Researcher: How does a small protein grip a surface where aromatic rings lie beside polar and charged groups? It has to cover the rings while finding partners for the rest. Here the target is a nuclear transport factor 2 family protein from Aurantiacibacter, possibly just one domain, and the binder is a 73-residue minibinder.

Target sequence: MRKFMMSLGALAVFAVHTAAPAQGDQQRSPEQVIASATAAYQARDRARFVAHFADDAIVDANGFSFQGRAQIAEAYAQNFRPDAPTVRVVDREAYGNRVIDTVEYTERGQVYCCTVTAYFVEDGQITYARVTM

Starting binder: RRLIAPVNSDQTLVVDVEREERNAFGDPVYTAKATVKDKDGRPTKTFDAPFVRRGDDLRQANMAGEFWFPIIN

Predicted complex (target, then binder):
């Protein structure tokens, strides 16, 4: 007679308990997100840098407003050329979901200090950045 | 004189040069009044700032190396 039917559903239930969504401890902290984005910038990896931003992130820079990843990628494009200035983070302050970097740029042997970037990070992504000097 | 530089698909920078100097590398540095215009051509911000030119690229000088925009005129 035909009955190969076995209830195997119990096994699948156990796997669900181990796939808990990452709470804050398992997500990258705001500092870790910004450190990772900075590393991508320093490696001149524009696609990886932009991937740290939320899809609808905003970058404000002295009256320039870049909304969404496409505009952000365009805005930073020339900063990823091989001859673009190199960057060094000389100070990083983290404050809740905010990270404030003070950045030194070196271009053709000339050091420019400093640019200040204030980042807002939500759910492991940059949602807003303000670049000032 | 007036420089026009697209910033992105929605914004254009208009730079009205008041004075031109050279930096230590020989790059032009403009003391200028800048206007950001939206995609409809409306000014959204006007400010005074120095700008560095390198070839056909323009950058606000106090933001060294962060944003370069192509000059189209």
């Amino acid at each position: 007679m035909r009955k190969f039917m076995m209830s195997l559903g119990a096994l699948a239930v156990f796997a669900v308990h181990t796939a808990a969504p990452a709470q804050g401890d398992q997500q990258r902290s705001p500092e870790q997100v910004i450190a990772s984005a900075t590393a991508a910038y320093q490696a001149r990896d524009r696609a990886r840098f932009v991937a740290h931003f939320a899809d609808d992130a905003i970058v404000d820079a002295n009256g320039f407003s870049f909304q969404g990843r496409a505009q952000i990628a365009e805005a930073y494009a020339q900063n990823f050329r091989p001859d673009a200035p190199t960057v060094r983070v000389v100070d990083r302050e983290a404050y809740g979901n905010r990270v404030i970097d003070t950045v030194e740029y070196t271009e053709r042997g000339q050091v420019y200090c400093c640019t200040v970037t204030a980042y807002f990070v939500e759910d492991g992504q940059i949602t807003y950045a303000r670049v000032t000097m | 004189r007036r420089l026009i530089a697209p910033v992105n698909s929605d914004q254009t920078l208009v730079v009205d040069v008041e004075r031109e100097e050279r930096n230590a590398f020989g790059d032009p540095v403009y003391t200028a009044k800048a206007t950001v215009k939206d995609k409809d051509g409306r000014p959204t911000k006007t400010f005074d700032a120095p700008f560095v030119r390198r070839g056909d690229d323009l950058r606000q000088a106090n933001m060294a190396g962060e944003f370069w925009f192509p000059i189209i005129n």

Modeller: The site includes the target's Phe64, Phe66 and Tyr76, with Glu107 and Arg108 supplying charge. All the structures and binding effects we discuss come from computation, not measurement.

Researcher: The first candidate is A34S+K45S. The binder's Ala34 has no lasting target contact, while its Lys45, on a strand, lies against the target's Asn62 and Gly63. What happens?

Modeller: The pair is predicted to stabilize the complex and becomes the working design. Ser34 makes no steady contact, and Ser45 only grazes Gly63. A shorter side chain may suit that target loop, but the contacts offer no clear explanation.

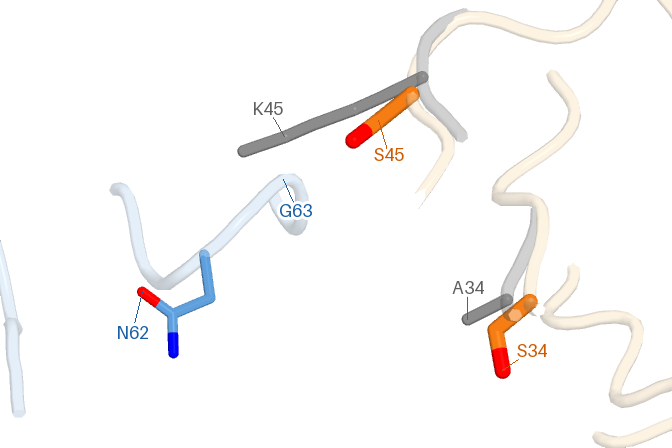
K45S and A34S with the target's Asn62 and Gly63; in close-ups, old side chains are gray, new ones orange and target residues blue. Throughout, dashed lines are the polar contacts of just the one model drawn; the text follows the consensus of the predictions, so the two can differ.

Researcher: What about V7Y+F25E? The binder's Val7 rests on the target's Phe64 and Phe66, and its Phe25, in a loop, on Arg108 and Gln110.

Modeller: The modelled interaction gets weaker. Tyr7 still meets both rings, but Glu25 finds no steady partner, even with an arginine in the area. Losing the Phe25 packing may be the cost, though the larger Tyr7 could also contribute.

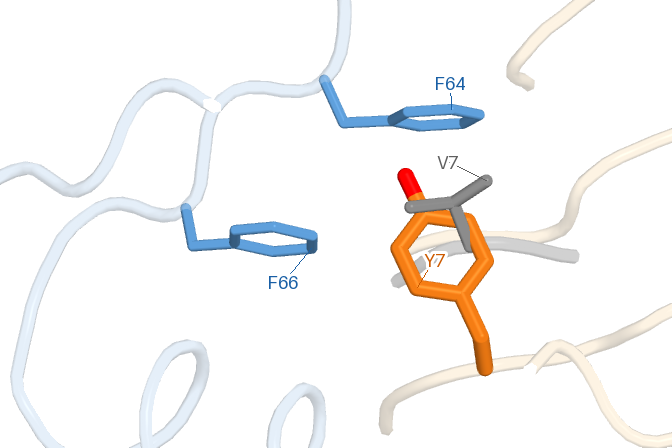
V7Y with the target's Phe64 and Phe66.

Researcher: Consider F25M+D27N+G65D. Besides that Phe25 packing, the binder has a salt bridge from Asp27 to the target's Arg108, and its loop residue Gly65 brushes Asn79, Pro85 and Tyr105.

Modeller: This scores far below the working design, with no reliable binding arrangement. Asn27 cannot form a salt bridge, and Asp65 may bring unwelcome bulk and charge near the target's Glu107. I can't separate those possibilities from the loss of the ring.

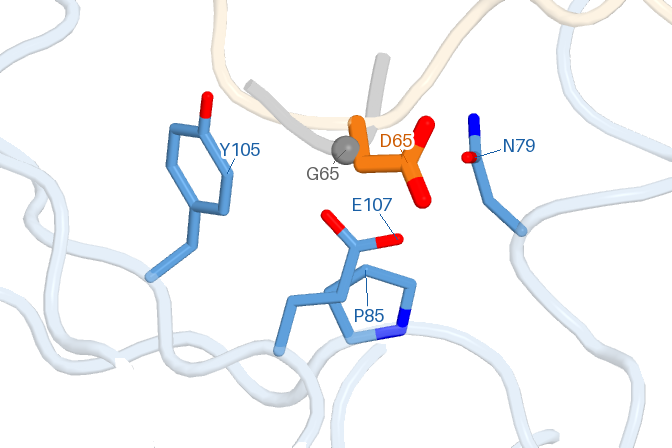
G65D with the target's Asn79, Pro85, Tyr105 and Glu107.

Researcher: And N8R alone? The binder's Asn8, on the first strand, hydrogen-bonds to the backbone of the target's Ser65 and touches Gln71.

Modeller: It is predicted to destabilize the complex. Arg8 keeps those contacts, adds a hydrogen bond to Gln71 and reaches Phe66, so the contacts don't account for the loss. Perhaps pinning down a long, flexible side chain costs more than it returns.

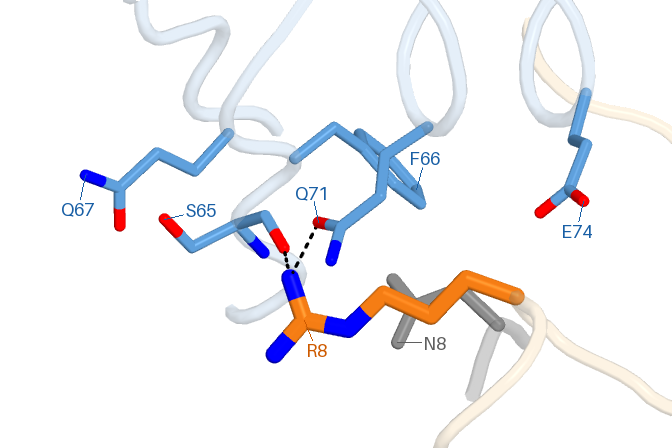
N8R with the target's Ser65, Phe66, Gln67, Gln71 and Glu74.

Researcher: Suppose the same Asn8 change comes as N8R+S45D, also replacing the binder serine that grazes the target's Gly63.

Modeller: That scores below the working design, and its placement is too uncertain to read contacts from. Arg8 is already unfavorable alone, and Asp45 provides no rescue.

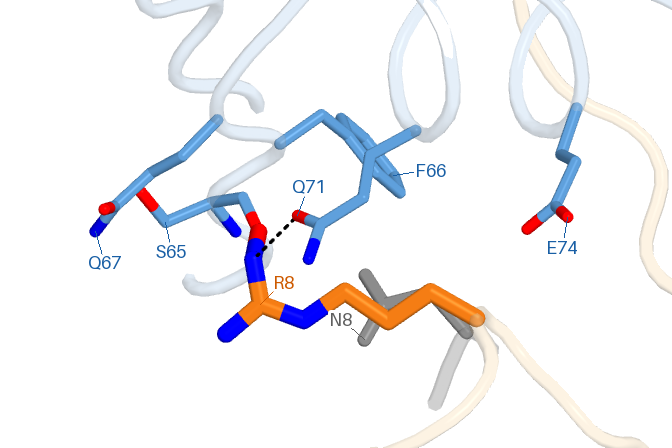
N8R with the target's Ser65, Phe66, Gln67, Gln71 and Glu74.

Researcher: Next is Q11V+N62R+G65A. The binder's Gln11 hydrogen-bonds to the target backbone at Gly63 and Ser65 and leans on Phe64. The binder's Asn62 skims the target's Asn62 and Met133, and Gly65 still brushes Asn79, Pro85 and Tyr105.

Modeller: The modelled interaction gets much weaker, and no dependable pose emerges. Valine's side chain cannot make glutamine's hydrogen bonds, while Arg62 and Ala65 could crowd the binder loop. Any of these might be responsible.

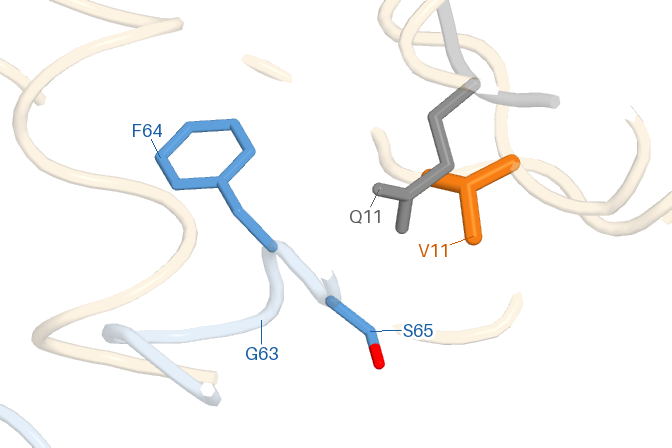
Q11V, laid onto the earlier design's pose, with the target's Gly63, Phe64 and Ser65.

Researcher: How does V36M+F67S fare? The binder's Val36 touches the target's Phe64, and its loop residue Phe67 nestles among Ala61, Phe66, Ala75, Tyr76 and Val131.

Modeller: It is predicted to destabilize the complex severely, leaving the pose unresolved. A small polar serine would probably leave that hydrophobic pocket unfilled, although Met36 may share the blame.

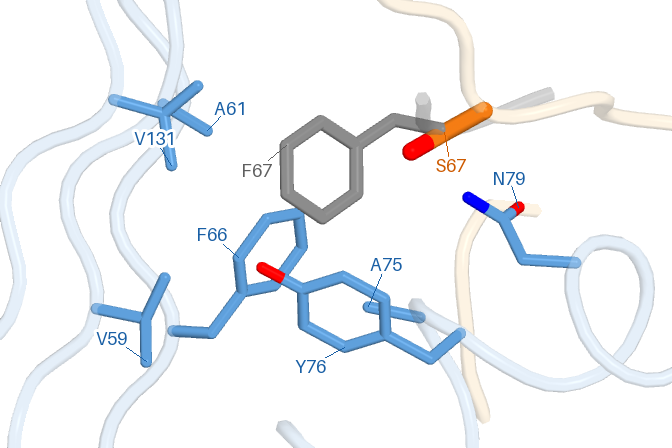
F67S with the target's Val59, Ala61, Phe66, Ala75, Tyr76, Asn79 and Val131.

Researcher: Take D10W+F69I. Both are binder loop positions: Asp10 hydrogen-bonds to the target's Gln71, and Phe69 lies against Phe64.

Modeller: The candidate scores below the working design, without a trustworthy pose. Tryptophan cannot accept a hydrogen bond as aspartate does, and isoleucine gives up ring-to-ring packing. Either could matter.

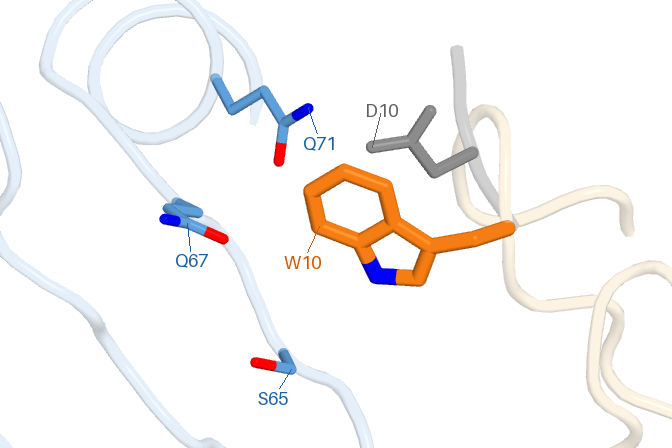
D10W with the target's Ser65, Gln67 and Gln71.

Researcher: Then K33E+A64P+E66M? The binder's Lys33 has no steady partner. In its loop, Ala64 touches the target's Tyr105 and Tyr112, and Glu66 hydrogen-bonds to Tyr105 and rests against it.

Modeller: The modelled interaction gets stronger, so all three changes join the working design. Glu33 has no steady partner either, Pro64 sits on Tyr112 and Met133, and Met66 only grazes Asn79 in this model. Proline may stiffen the loop, and methionine may avoid the cost of burying a charge, but neither effect is isolated.

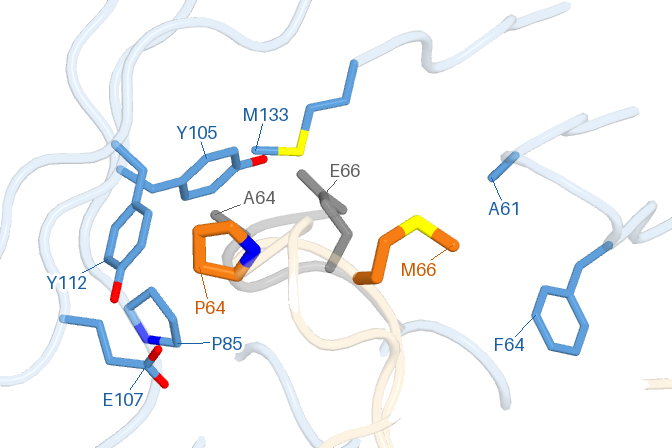
E66M and A64P with the target's Ala61, Phe64, Pro85, Tyr105, Glu107, Tyr112 and Met133.

Researcher: What does W68T do? The binder's Trp68, in the same loop, rests on the target's Gln78.

Modeller: It scores about level, and the working design keeps tryptophan. Thr68 still touches Gln78, suggesting that this contact doesn't need a large ring.

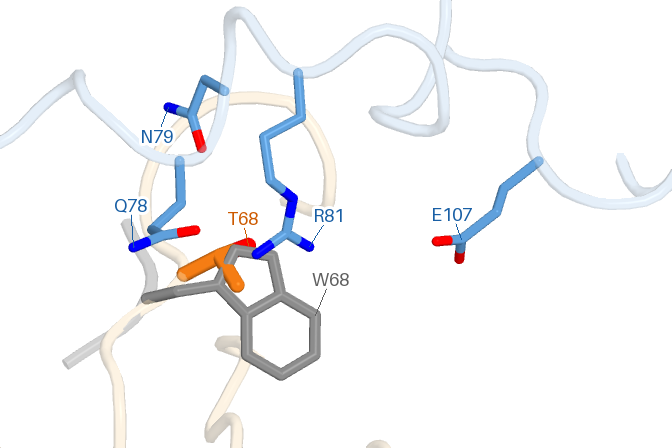
W68T with the target's Gln78, Asn79, Arg81 and Glu107.

Researcher: And W68K, with lysine replacing the same ring beside the target's Gln78?

Modeller: Here the modelled interaction gets weaker, although Lys68 also reaches Gln78. Since threonine is tolerated, lysine's charge or flexibility is a likelier cause than the missing ring.

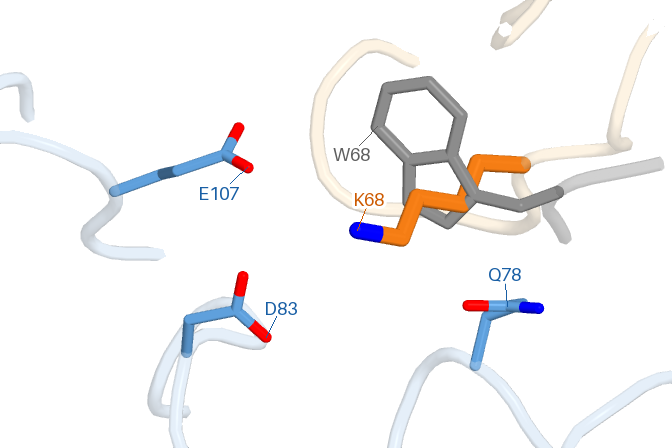
W68K with the target's Gln78, Asp83 and Glu107.

Researcher: Now I4T. The binder's Ile4 is on the first strand and has no lasting contact with the target.

Modeller: This scores far above the working design and replaces it. Thr4 makes no steady contact itself. Further along the binder, Asn8 regains a hydrogen bond to the target's Ser65 backbone, lost with K33E+A64P+E66M, and touches Phe66, while Ser9 bonds to Gln71. Binder contacts with Gly63 from Ser45 and Phe47 disappear. The effect looks indirect, perhaps through how the first strand settles.

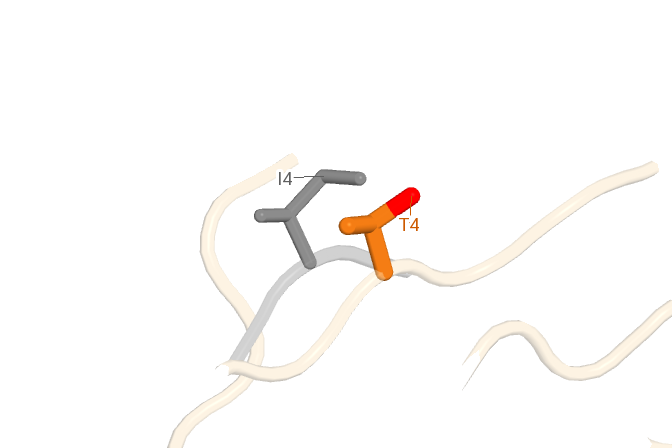
I4T, with no target residue close enough to be drawn.

Researcher: What about R54Y? The binder's Arg54, on a strand, forms a salt bridge with the target's Glu107 but also sits near the like-charged Arg108.

Modeller: The change is predicted to destabilize the complex greatly. Tyr54 hydrogen-bonds to Glu107 and lies against both residues, while the binder's Asn8 and Ser9 lose their bonds to Ser65 and Gln71. The salt bridge seems worth more than relief from the repulsion.

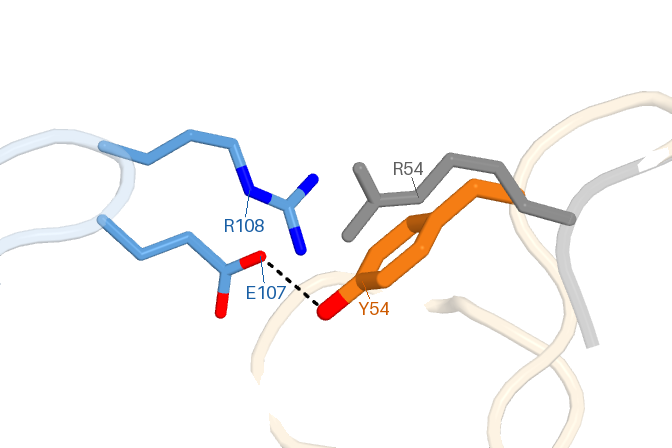
R54Y with the target's Glu107 and Arg108.

Researcher: Consider P6E+A24E. Neither the binder's Pro6, on the first strand, nor its Ala24, in a loop, has a steady target contact.

Modeller: The pair is predicted to stabilize the complex and is carried forward. Glu6 has no steady partner, and Glu24 just skims the target's Gln110, which explains little. Removing proline might regularize the strand, or added negative charge might suit the region around the target's Arg108.

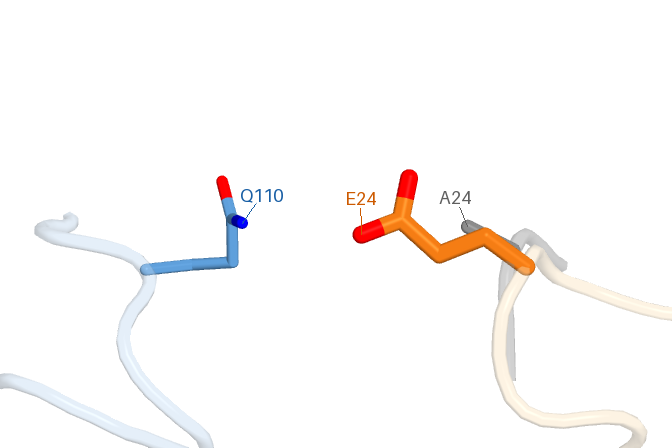
A24E with the target's Gln110.

Researcher: How about V7L+N62G? The binder's Val7 sits on the target's Phe64 and Phe66, and the binder's Asn62 now lightly touches Tyr112.

Modeller: The modelled interaction gets much weaker. Leu7 keeps both rings and Gly62 grazes Met133, but the binder's Asn8, Ser9 and Gln11 lose hydrogen bonds to Ser65, Gln71 and Gly63, respectively, as Asn8 and Ser9 pick up the target's Glu74. Leucine may displace the strand, or glycine may loosen the loop.

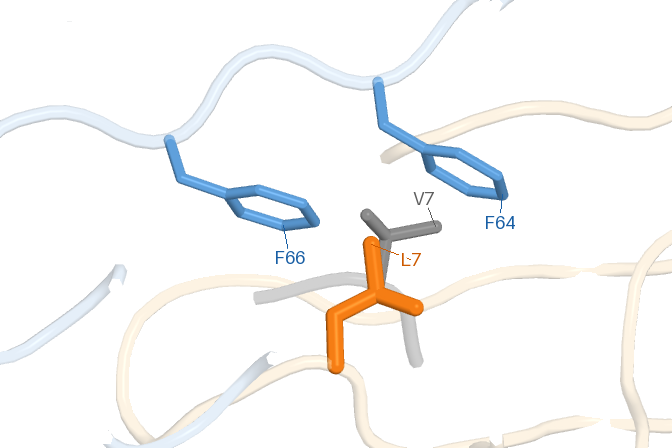
V7L with the target's Phe64 and Phe66.

Researcher: And R59Y+F67A? The binder's Arg59, on a strand, also forms a salt bridge with the target's Glu107, while Phe67 contacts Phe66, Ala75 and Tyr76.

Modeller: That scores below the working design. Tyr59 offers Glu107 only a neutral hydrogen bond, and Ala67 keeps Ala75 and Tyr76 but misses Phe66. The same hydrogen bonds from binder residues 8, 9 and 11 go too. Lost charge pairing and a poorly filled pocket are both plausible causes.

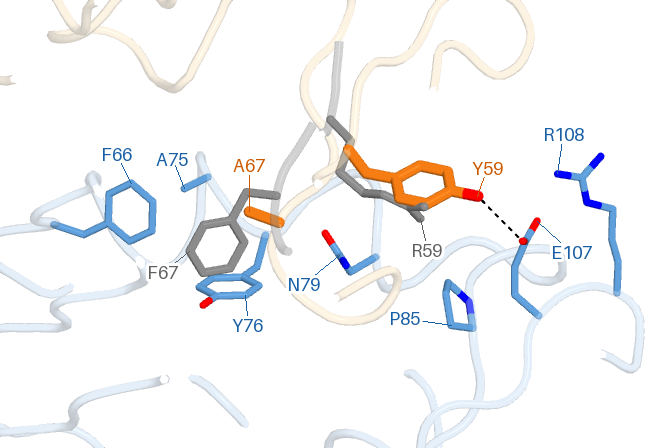
F67A and R59Y with the target's Phe66, Ala75, Tyr76, Asn79, Pro85, Glu107 and Arg108.

Researcher: What if R59N alone replaces that arginine paired with the target's Glu107?

Modeller: The candidate falls far below the working design. Asn59 has no steady partner, the binder shifts, and those hydrogen bonds are again lost. Asparagine is probably too short to reach Glu107, which tyrosine can still do, and it lacks the charge.

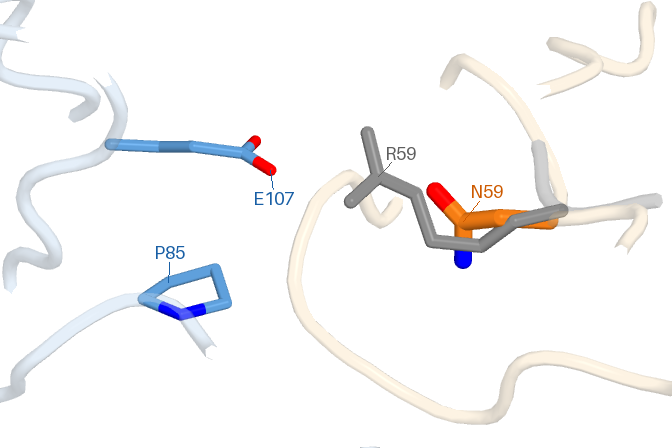
R59N with the target's Pro85 and Glu107.

Researcher: Which design comes out best overall?

Modeller: The one combining I4T+P6E+A24E+K33E+A34S+K45S+A64P+E66M. It scores far above the start, with a confidently predicted interface in which the binder's Met66 now lies against the target's Ala61, Asn62, Phe64 and Met133.

Final binder: RRLTAEVNSDQTLVVDVEREERNEFGDPVYTAESTVKDKDGRPTSTFDAPFVRRGDDLRQANMPGMFWFPIIN

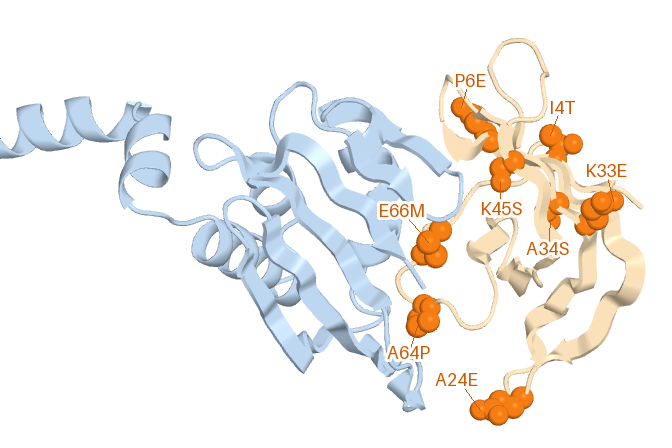
The whole final complex, with the target pale blue, the binder pale orange and side chains that differ from the start as orange spheres.

Researcher: So what does this target want from a binder?

Modeller: The predictions favor arginines at binder positions 54 and 59, paired with the target's Glu107; the neutral replacements tried fare poorly. They also favor compact polar residues at 8 to 11, hydrogen-bonding to the target's Gly63, Ser65 and Gln71, and threonine over isoleucine at 4, away from the interface.

The remaining support comes mostly from combined changes, so it is less certain. It favors covering the target's Phe64 and Phe66 with the binder's Val7, Leu13, Val36 and Phe69, filling the pocket by Tyr76 with Phe67, and meeting Arg108 with Phe25 and Asp27. In the binder loop, it favors Pro64, Gly65 and Met66.

The predictions argue against arginine at binder position 8 and lysine at 68, where tryptophan or threonine will do. More tentatively, they discourage enlarging 7 or 65 and shrinking 67.